Scientist: The target is the CI repressor from Acetobacter, or possibly one domain of it, and the binder is a helical minibinder of 86 residues.

Target sequence: MKTVHEIIAEMGGTRKAARLLSLPPSTVQSWKAKGRIPAERVLEIEAASGIDRACLRPDLFGDEQKVNEGIAA

Starting binder: SEEEEEAEEAALMAEAAALEQQMPPEILRMLGTLLEKMAKSAGPEDFDPDTKKLIKKLKKKGGPKGRRLVDLHIELVARRAARRAQ

Modelled complex:
């Protein structure tokens, strides 16, 4: 699991992440305070960072959880 | 202005986040799939049939709060599409 702080650090920090996403730095800071990437930003952040959407929001993009195995492909 | 546009988006996002916290895991997985499908379209007028079907299904299964959540996301897609078209 990757924290929001780790995600933003991988993007080069709050100011750089905000620049890459064309958002105010205060918006990116709010994600860190909430501990959650907004659902509508996940694909955009994936494109900017290379971090898989399932790592950003496993509740939205994780596998269907139908199987008990941990075999993810 | 950019500030007004950002504030309006932030309000829509805050309401969506609040509704999202009230959704069961099945609805959240459907929302994730919907977000992927919507991202492939230039805007809401270009949603393909599979996307439209999922919107209807999600609105049905999600009840009034799920319906609102879907509508908020469609509005966010519309706003971003309009901005990118400029």
């Amino acid at each position: 699991m990757k924290t929001v702080h780790e995600i933003i650090a991988e993007m080069g920090g709050t100011r750089k992440a905000a620049r890459l996403l064309s958002l105010p730095p205060s918006t990116v800071q709010s994600w860190k305070a909430k501990g959650r990437i907004p659902a509508e930003r996940v694909l955009e952040i994936e494109a900017a960072s290379g971090i898989d959407r399932a790592c950003l929001r496993p509740d939205l993009f994780g596998d269907e959880q139908k199987v008990n195995e941990g075999i993810a492909a | 202005s950019e500030e007004e546009e950002e504030a309006e988006e932030a309000a829509l996002m805050a309401e969506a986040a609040a509704l999202e916290q009230q959704m069961p895991p099945e609805i959240l997985r459907m929302l994730g799939t919907l977000l992927e499908k919507m991202a492939k379209s230039a805007g809401p007028e270009d949603f393909d049939p599979d996307t439209k079907k999922l919107i209807k299904k999600l609105k049905k299964k999600g009840g009034p709060k799920g319906r609102r959540l879907v509508d908020l996301h469609i509005e966010l897609v519309a706003r971003r599409a309009a901005r990118r078209a400029q």

Where does the binder sit?

Colleague: On a patch of helices and loops where the target's nonpolar Pro38, Ala39, Leu60 and Phe61 lie among charged residues. The binder's first helix lays Met13 against target Pro38, Glu40 and Arg41, and pairs Glu20 with target Arg36 and Arg57. Its second helix contributes Leu28, Leu31, Leu35 and Glu36, while its fourth meets target Glu40. These structures, and every verdict on whether binding rises, falls or holds, are computed rather than measured.

Scientist: Each variant makes replacements in the best binder so far, the incumbent. How does Glu20Arg+Leu35Tyr alter recognition of the target?

Colleague: Predicted recognition worsens sharply, and no reliable bound arrangement emerges. Binder Glu20 forms salt bridges with target Arg36 and Arg57, so an arginine there would face its own charge. Tyrosine may also crowd the spot where Leu35 meets target Ala39 and Phe61. Either could be responsible.

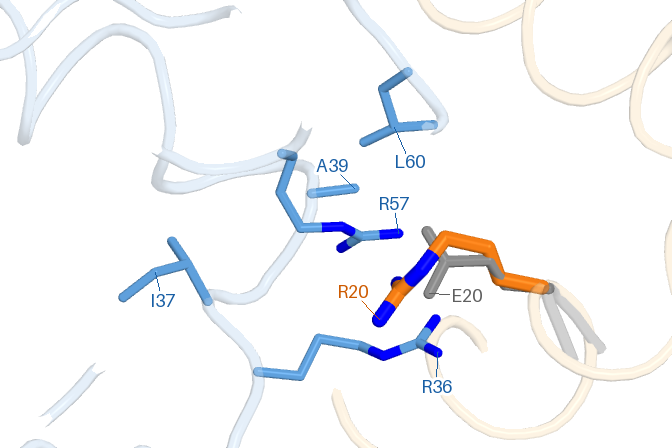
Glu20Arg is overlaid on the earlier pose near target Arg36 and Arg57, with the old side chain gray, the new one orange and target residues blue. Here and below, any dashes link polar atoms that lie close in one sampled model; only those that persist from model to model count as bonds in the text.

Scientist: Estimate whether Glu6Ile+Leu35Tyr improves, impairs or maintains binding.

Colleague: It likely impairs it. Binder position 6 makes no lasting contact either way. Tyr35 still touches target Ala39 but trades Phe61 for Leu60, and binder Leu76 comes away from target Glu40. The larger ring may fit less neatly than leucine, though its effect isn't isolated.

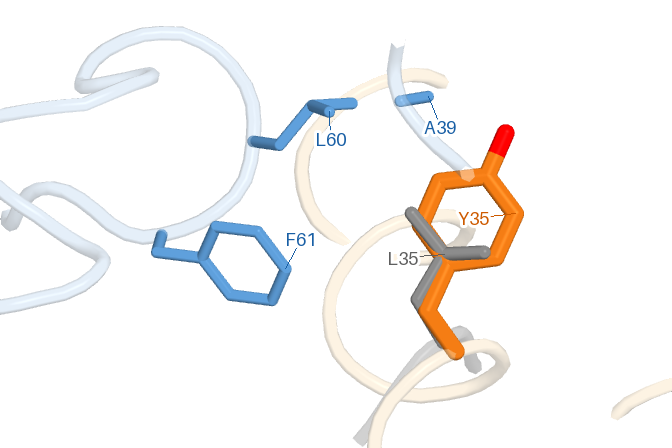
Leu35Tyr is shown with target Ala39, Leu60 and Phe61.

Scientist: True or false: with Leu28Arg+Arg29Tyr, the binder no longer binds as well as the incumbent.

Colleague: True, it is predicted to bind far less well, with no dependable placement. In the incumbent, Leu28 rests on target Asp59 and Leu60, while Arg29 only grazes that region. Losing a compact nonpolar side chain against Leu60 is a plausible cause, but the tyrosine may contribute.

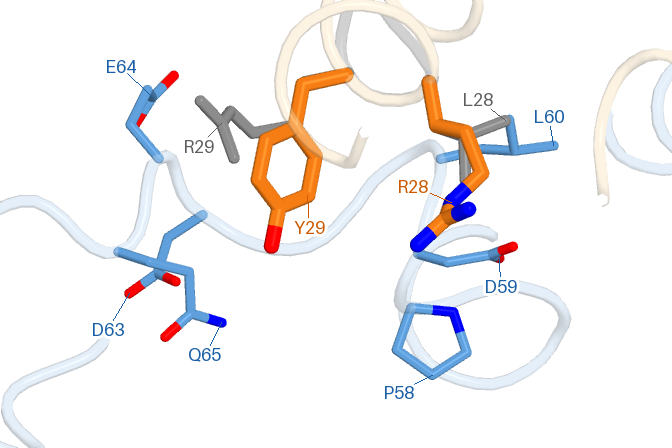
Leu28Arg+Arg29Tyr is overlaid on the earlier pose near target Asp59, Leu60, Asp63 and Glu64.

Scientist: Is Glu6Gln+Met13Thr a gain-of-affinity change?

Colleague: Yes, predicted affinity improves, and this becomes the incumbent. Binder Thr13 gives up methionine's contact with target Arg41, stays against Pro38 and Glu40, and adds a hydrogen bond to Glu40. A small side chain with both a methyl and a hydroxyl seems suited to that partly polar spot. Binder position 6 now brushes target Pro24, however, and the credit can't be divided.

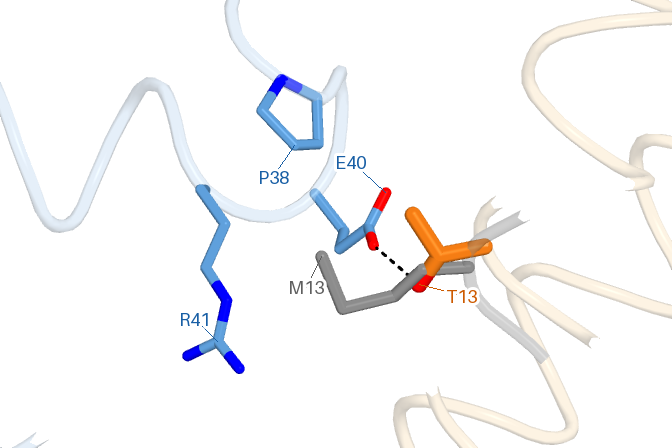
Met13Thr is shown with target Pro38, Glu40 and Arg41.

Scientist: Does Glu26Ser+Leu28His undermine what the incumbent already does well?

Colleague: Yes, severely, in the prediction; the binder finds no convincing position. Its Glu26 has no regular partner, so suspicion falls on Leu28. A polar histidine ring probably covers target Asp59 and Leu60 less well than leucine does.

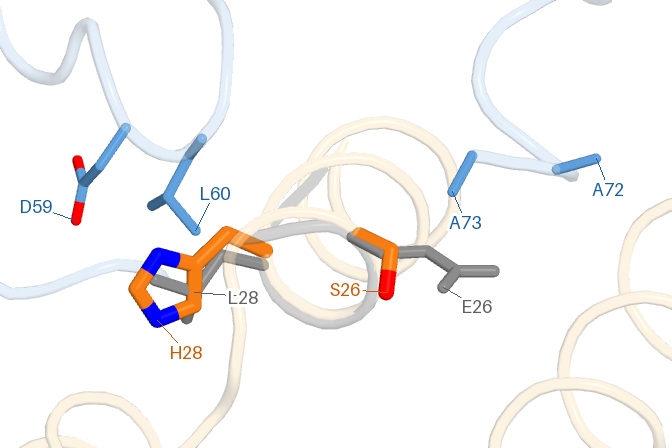
Glu26Ser+Leu28His is overlaid on the earlier pose with target Asp59 and Leu60.

Scientist: What does Arg29Glu+Glu36Asp do to binding?

Colleague: It greatly weakens predicted binding and leaves the complex uncertain. In this incumbent, Arg29 forms a salt bridge with target Glu64, which a charge reversal could turn into repulsion. Binder Glu36 pairs with target Arg53 and leans on Phe61; aspartate keeps the charge but, one carbon shorter, may not reach.

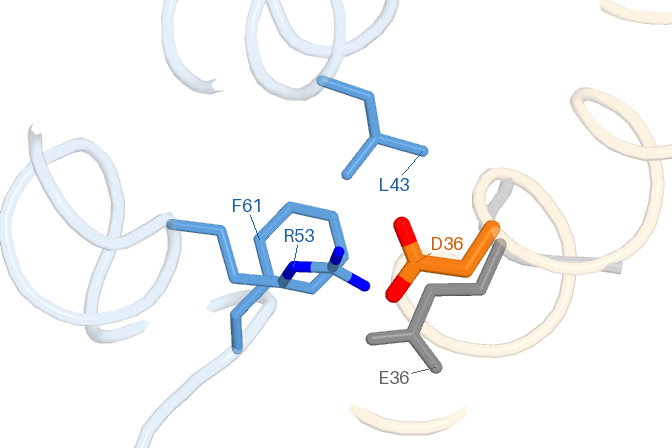
Glu36Asp is overlaid on the earlier pose near target Leu43, Arg53 and Phe61.

Scientist: How does Gly32Ser alter the way the binder recognises the target?

Colleague: Modelled recognition becomes much worse, with no trustworthy docking. Binder Gly32, in the second helix, only skims target Leu60 and Phe61. Its value is probably the room it leaves: where a helix approaches closely, even serine's small polar side chain can get in the way.

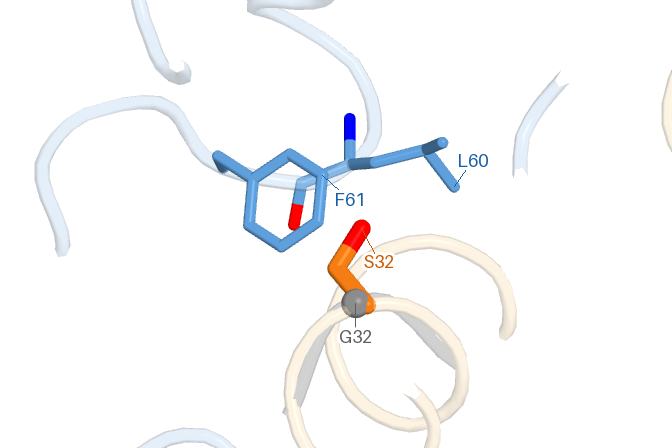
Gly32Ser is overlaid on the earlier pose beside target Leu60 and Phe61.

Scientist: Would you expect Glu26Val+His73Arg to improve, impair or maintain binding?

Colleague: It likely maintains it, so the incumbent stays. Binder position 26 remains without a steady partner. In the fourth helix, His73 lies against target Glu40, whereas Arg73 pairs with target Glu64 and approaches the like-charged Arg53. The binder also sits differently, so this is more than a local exchange of contacts.

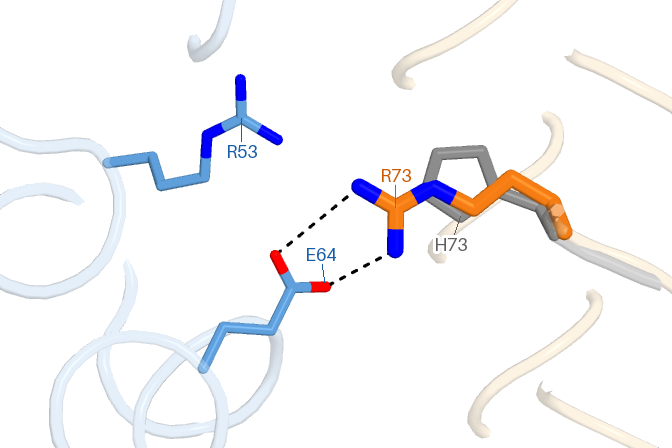
His73Arg is shown near target Arg53 and Glu64, with the old binder overlaid on the new pose.

Scientist: True or false: Glu20Arg+Thr33Ser binds less well than the incumbent.

Colleague: True, by a wide predicted margin. Binder position 20 loses its salt bridge to target Arg57, and in a changed pose the arginine lies on target Leu43, close to the positive Arg53. Binder position 33 goes from no stable contact to brushing target Glu40. The charge reversal looks the likelier cause.

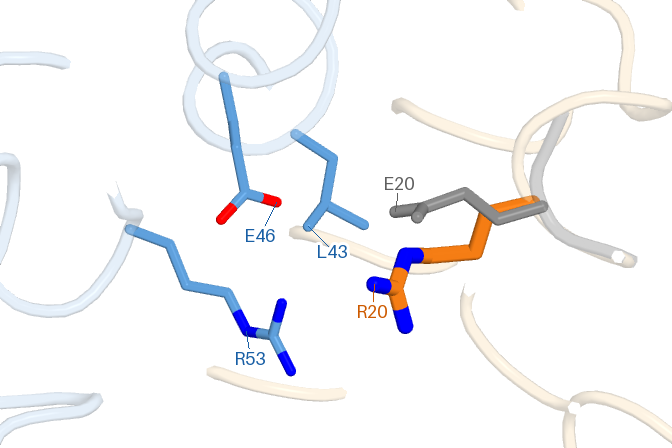
Glu20Arg is shown near target Leu43, Glu46 and Arg53, with the old binder overlaid on the new pose.

Scientist: Does Ala14Glu+Ala42Pro bring a gain in affinity?

Colleague: Yes, computed affinity rises, and both replacements are carried forward. Where binder Ala14 has no consistent partner, Glu14 lies along target Lys34 and forms salt bridges with Lys34 and Arg36, matching an acid to a basic surface. Binder Pro42, like the alanine, makes no steady contact, but might stiffen its loop. Either replacement could supply the gain.

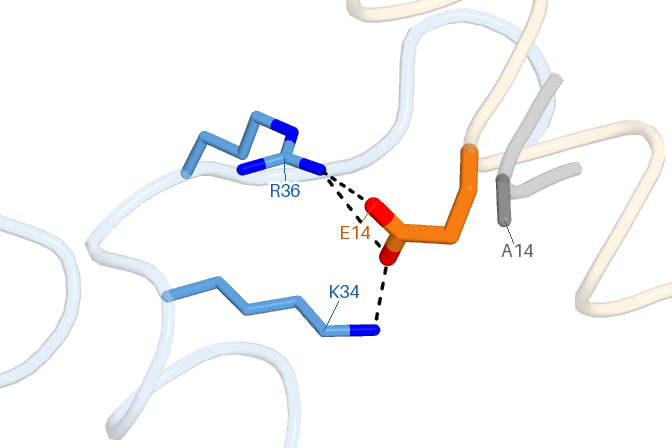
Ala14Glu is shown with target Lys34 and Arg36.

Scientist: Does Glu20Tyr undermine the incumbent's hold on the target?

Colleague: Yes, the predicted loss is large, and no credible bound pose remains. This lone replacement removes the binder's salt bridge to target Arg57 and substitutes a bulky neutral ring. Together with the arginine variants, it suggests that position 20 needs a negative charge.

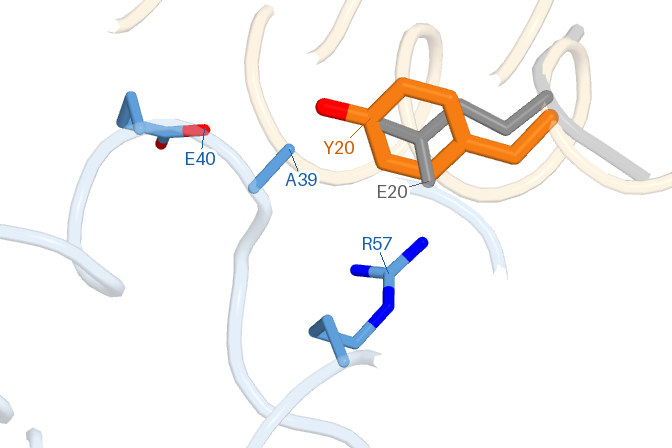
Glu20Tyr is overlaid on the earlier pose near target Ala39, Glu40 and Arg57.

Scientist: What does Glu36Ile do to binding?

Colleague: Nothing notable; predicted binding holds steady, and the incumbent keeps glutamate. Binder Ile36 loses the salt bridge to target Arg53 but retains Phe61 and picks up Leu43. Elsewhere, binder Arg80 loses its hydrogen bond to target Glu40 and its packing against Glu40 and Arg41. The new nonpolar contact may offset those losses.

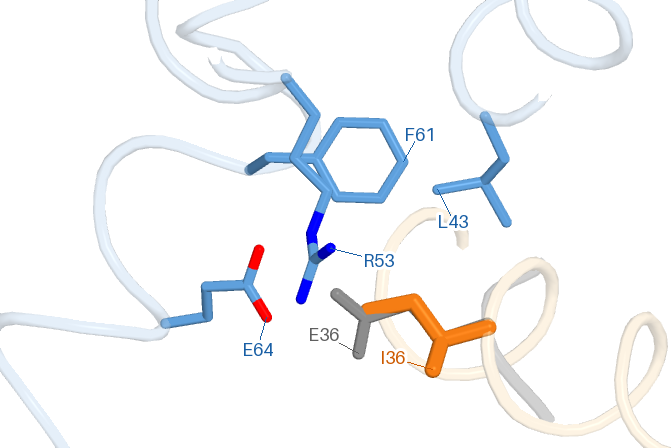
Glu36Ile is shown with target Leu43, Arg53 and Phe61.

Scientist: How does Arg80His affect recognition?

Colleague: Predicted recognition improves, giving a new incumbent. Binder Arg80, in the fourth helix, forms salt bridges with target Glu40 and Glu44 and a hydrogen bond to the Glu40 backbone, but brings positive charge beside target Arg41. His80 instead hydrogen-bonds to Arg41. Easing that repulsion may outweigh the lost contacts, although binder Arg83 now comes near the same arginine.

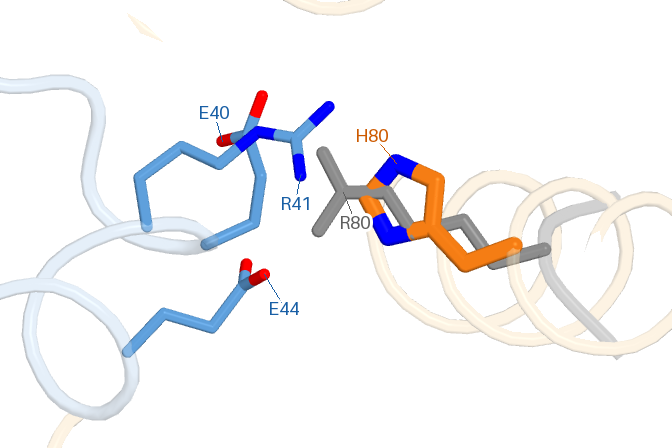
Arg80His is shown with target Glu40, Arg41 and Glu44.

Scientist: Estimate the effect of Glu9Asp+Glu20Gln on binding.

Colleague: It likely impairs it badly. The binder's Glu9 and Glu20 form salt bridges with target Arg41 and Arg57 respectively, and neither survives. In an altered pose, Asp9 merely grazes target Arg53 and Gln20 hydrogen-bonds to the backbone of target Glu40. Shortening one acid and neutralising the other may unmoor the first helix.

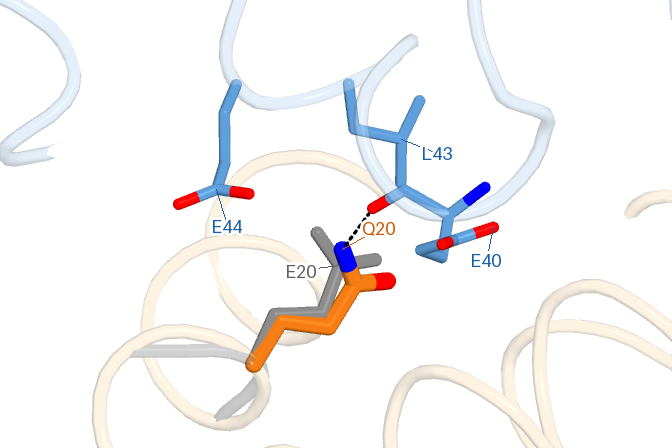
Glu20Gln is shown near target Glu40, Leu43 and Glu44, with the old binder overlaid on the new pose.

Scientist: True or false: with Glu9Val+Leu35Val, binding falls short of the incumbent's.

Colleague: True, it is expected to be weaker. Binder Val9 cannot pair with target Arg41, and Val35 only just reaches target Ala39, Leu43 and Phe61, whereas leucine sits against Ala39 and Phe61. Binder Thr13 also loses its packing on target Glu40. Lost charge and shorter reach could each contribute.

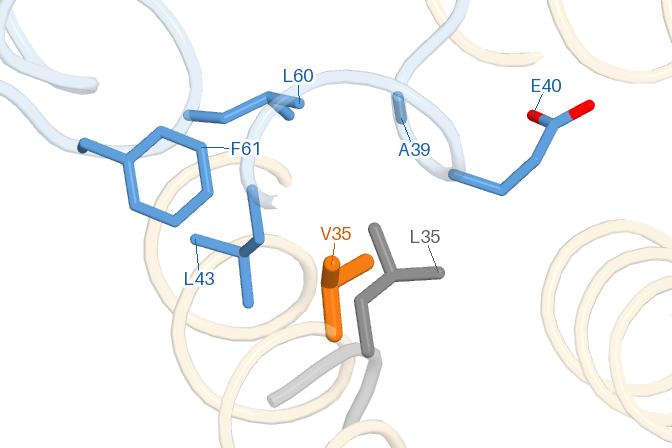
Leu35Val is shown with target Ala39, Leu43 and Phe61.

Scientist: Is Thr13Met+Glu36Met a gain-of-affinity pair?

Colleague: No, it greatly reduces predicted affinity. Binder Met13 touches target Pro38 and Glu40 without threonine's hydrogen bond, and Met36 lies against target Leu43, Arg53 and Phe61 without the salt bridge. Binder Glu14 stops packing on target Lys34, and both it and Ala17 let go of target Arg36. Since isoleucine is tolerated at position 36, a disturbed first helix may matter more, but that is an inference.

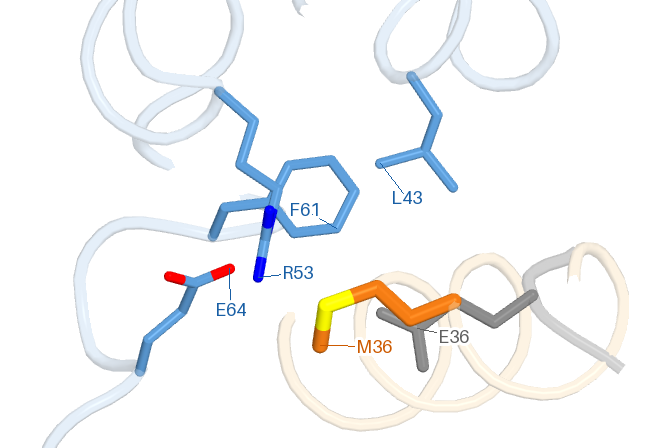
Glu36Met is shown with target Leu43, Arg53 and Phe61.

Scientist: Does Glu14Asn undermine what the incumbent does well?

Colleague: No, it keeps pace in the predictions, though it isn't adopted. Binder Asn14 only brushes target Lys34, losing the salt bridges to Lys34 and Arg36, while binder His73 settles against target Glu40. Those bridges therefore seem dispensable, which cautions against crediting them with the earlier gain.

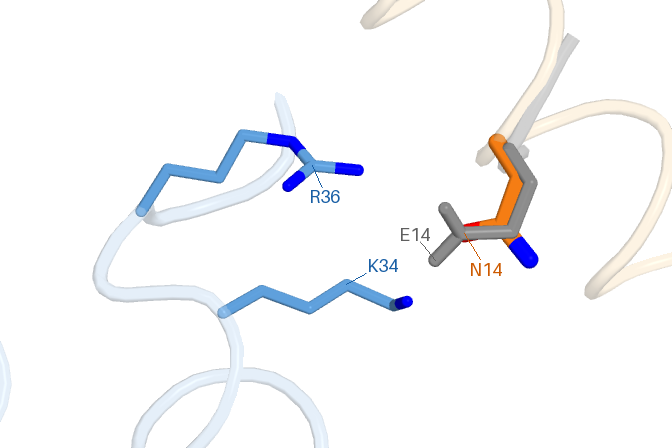
Glu14Asn is shown with target Lys34 and Arg36.

Scientist: What happens to binding with Glu14Asp+Leu28Val?

Colleague: Modelled binding stays about level, and the incumbent stands. Binder Val28 still covers target Asp59 and Leu60, suggesting that a smaller aliphatic side chain can serve there. Binder Asp14 keeps only the salt bridge to target Lys34. Target Arg36 also loses binder Ala17 but gains Glu20 and Gln21, perhaps compensating, although Glu20 now nears the negative target Asp59.

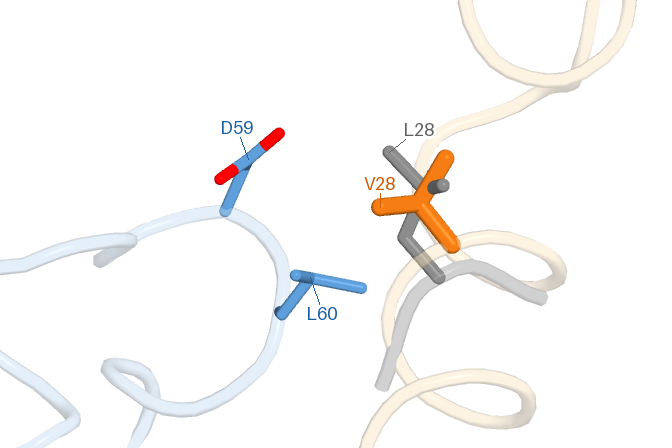
Leu28Val is shown with target Asp59 and Leu60.

Scientist: How does Thr13Asn+Glu36Trp alter recognition?

Colleague: Predicted recognition worsens. Binder Asn13 keeps a hydrogen bond to target Glu40 but lacks threonine's packing on Pro38 and Glu40. Binder Trp36 rests on target Leu43 instead of Arg53 and Phe61, and binder Glu9 comes close to the like-charged target Glu40. The hydrogen bond alone apparently can't make up for these changes.

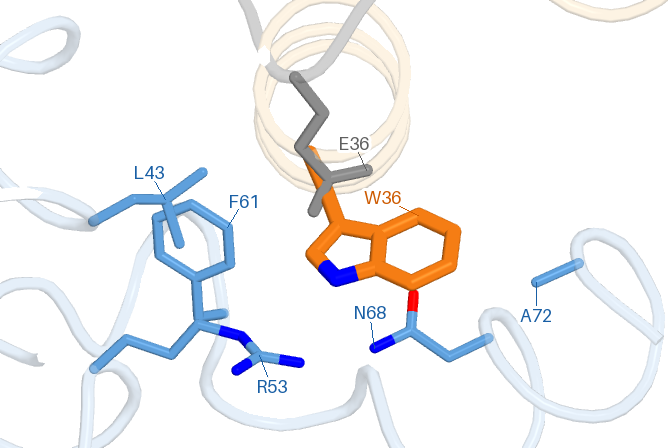
Glu36Trp is shown with target Leu43, Arg53 and Phe61.

Scientist: Which design comes out best overall?

Colleague: The one carrying Glu6Gln+Met13Thr+Ala14Glu+Ala42Pro+Arg80His. It is predicted to bind far better than the starting design, and its interface is modelled with confidence.

Final binder: SEEEEQAEEAALTEEAAALEQQMPPEILRMLGTLLEKMAKSPGPEDFDPDTKKLIKKLKKKGGPKGRRLVDLHIELVARHAARRAQ

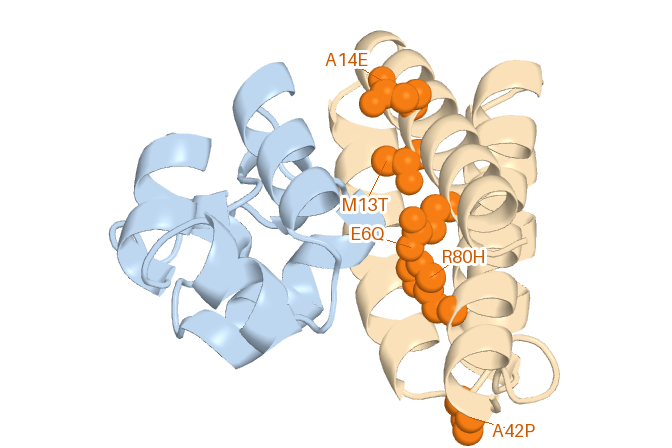
The final complex is shown with the target pale blue, the binder pale orange and the side chains that differ from the start as orange spheres.

Scientist: So what does this target want from a binder?

Colleague: The predictions favor a first helix that offers acids to the target's basic residues, above all Glu20 facing target Arg57, with Glu9 facing target Arg41. Threonine at binder position 13 appears to suit target Pro38 and Glu40 by combining packing with a hydrogen bond. Position 14 is forgiving, accepting glutamate, aspartate or asparagine.

On the second helix, they favor aliphatic side chains against target Ala39, Leu60 and Phe61: leucine or valine at 28, leucine at 35, and the untested Leu31, with glycine leaving room at 32. Glutamate or isoleucine serves at 36. On the fourth helix, histidine at 80 is preferred to arginine beside target Arg41.

They argue most directly against tyrosine at binder position 20 and serine at 32. With less certainty, because the replacements come in pairs, they also disfavor arginine or glutamine at 20, arginine or histidine at 28, tyrosine or valine at 35, and aspartate, methionine or tryptophan at 36.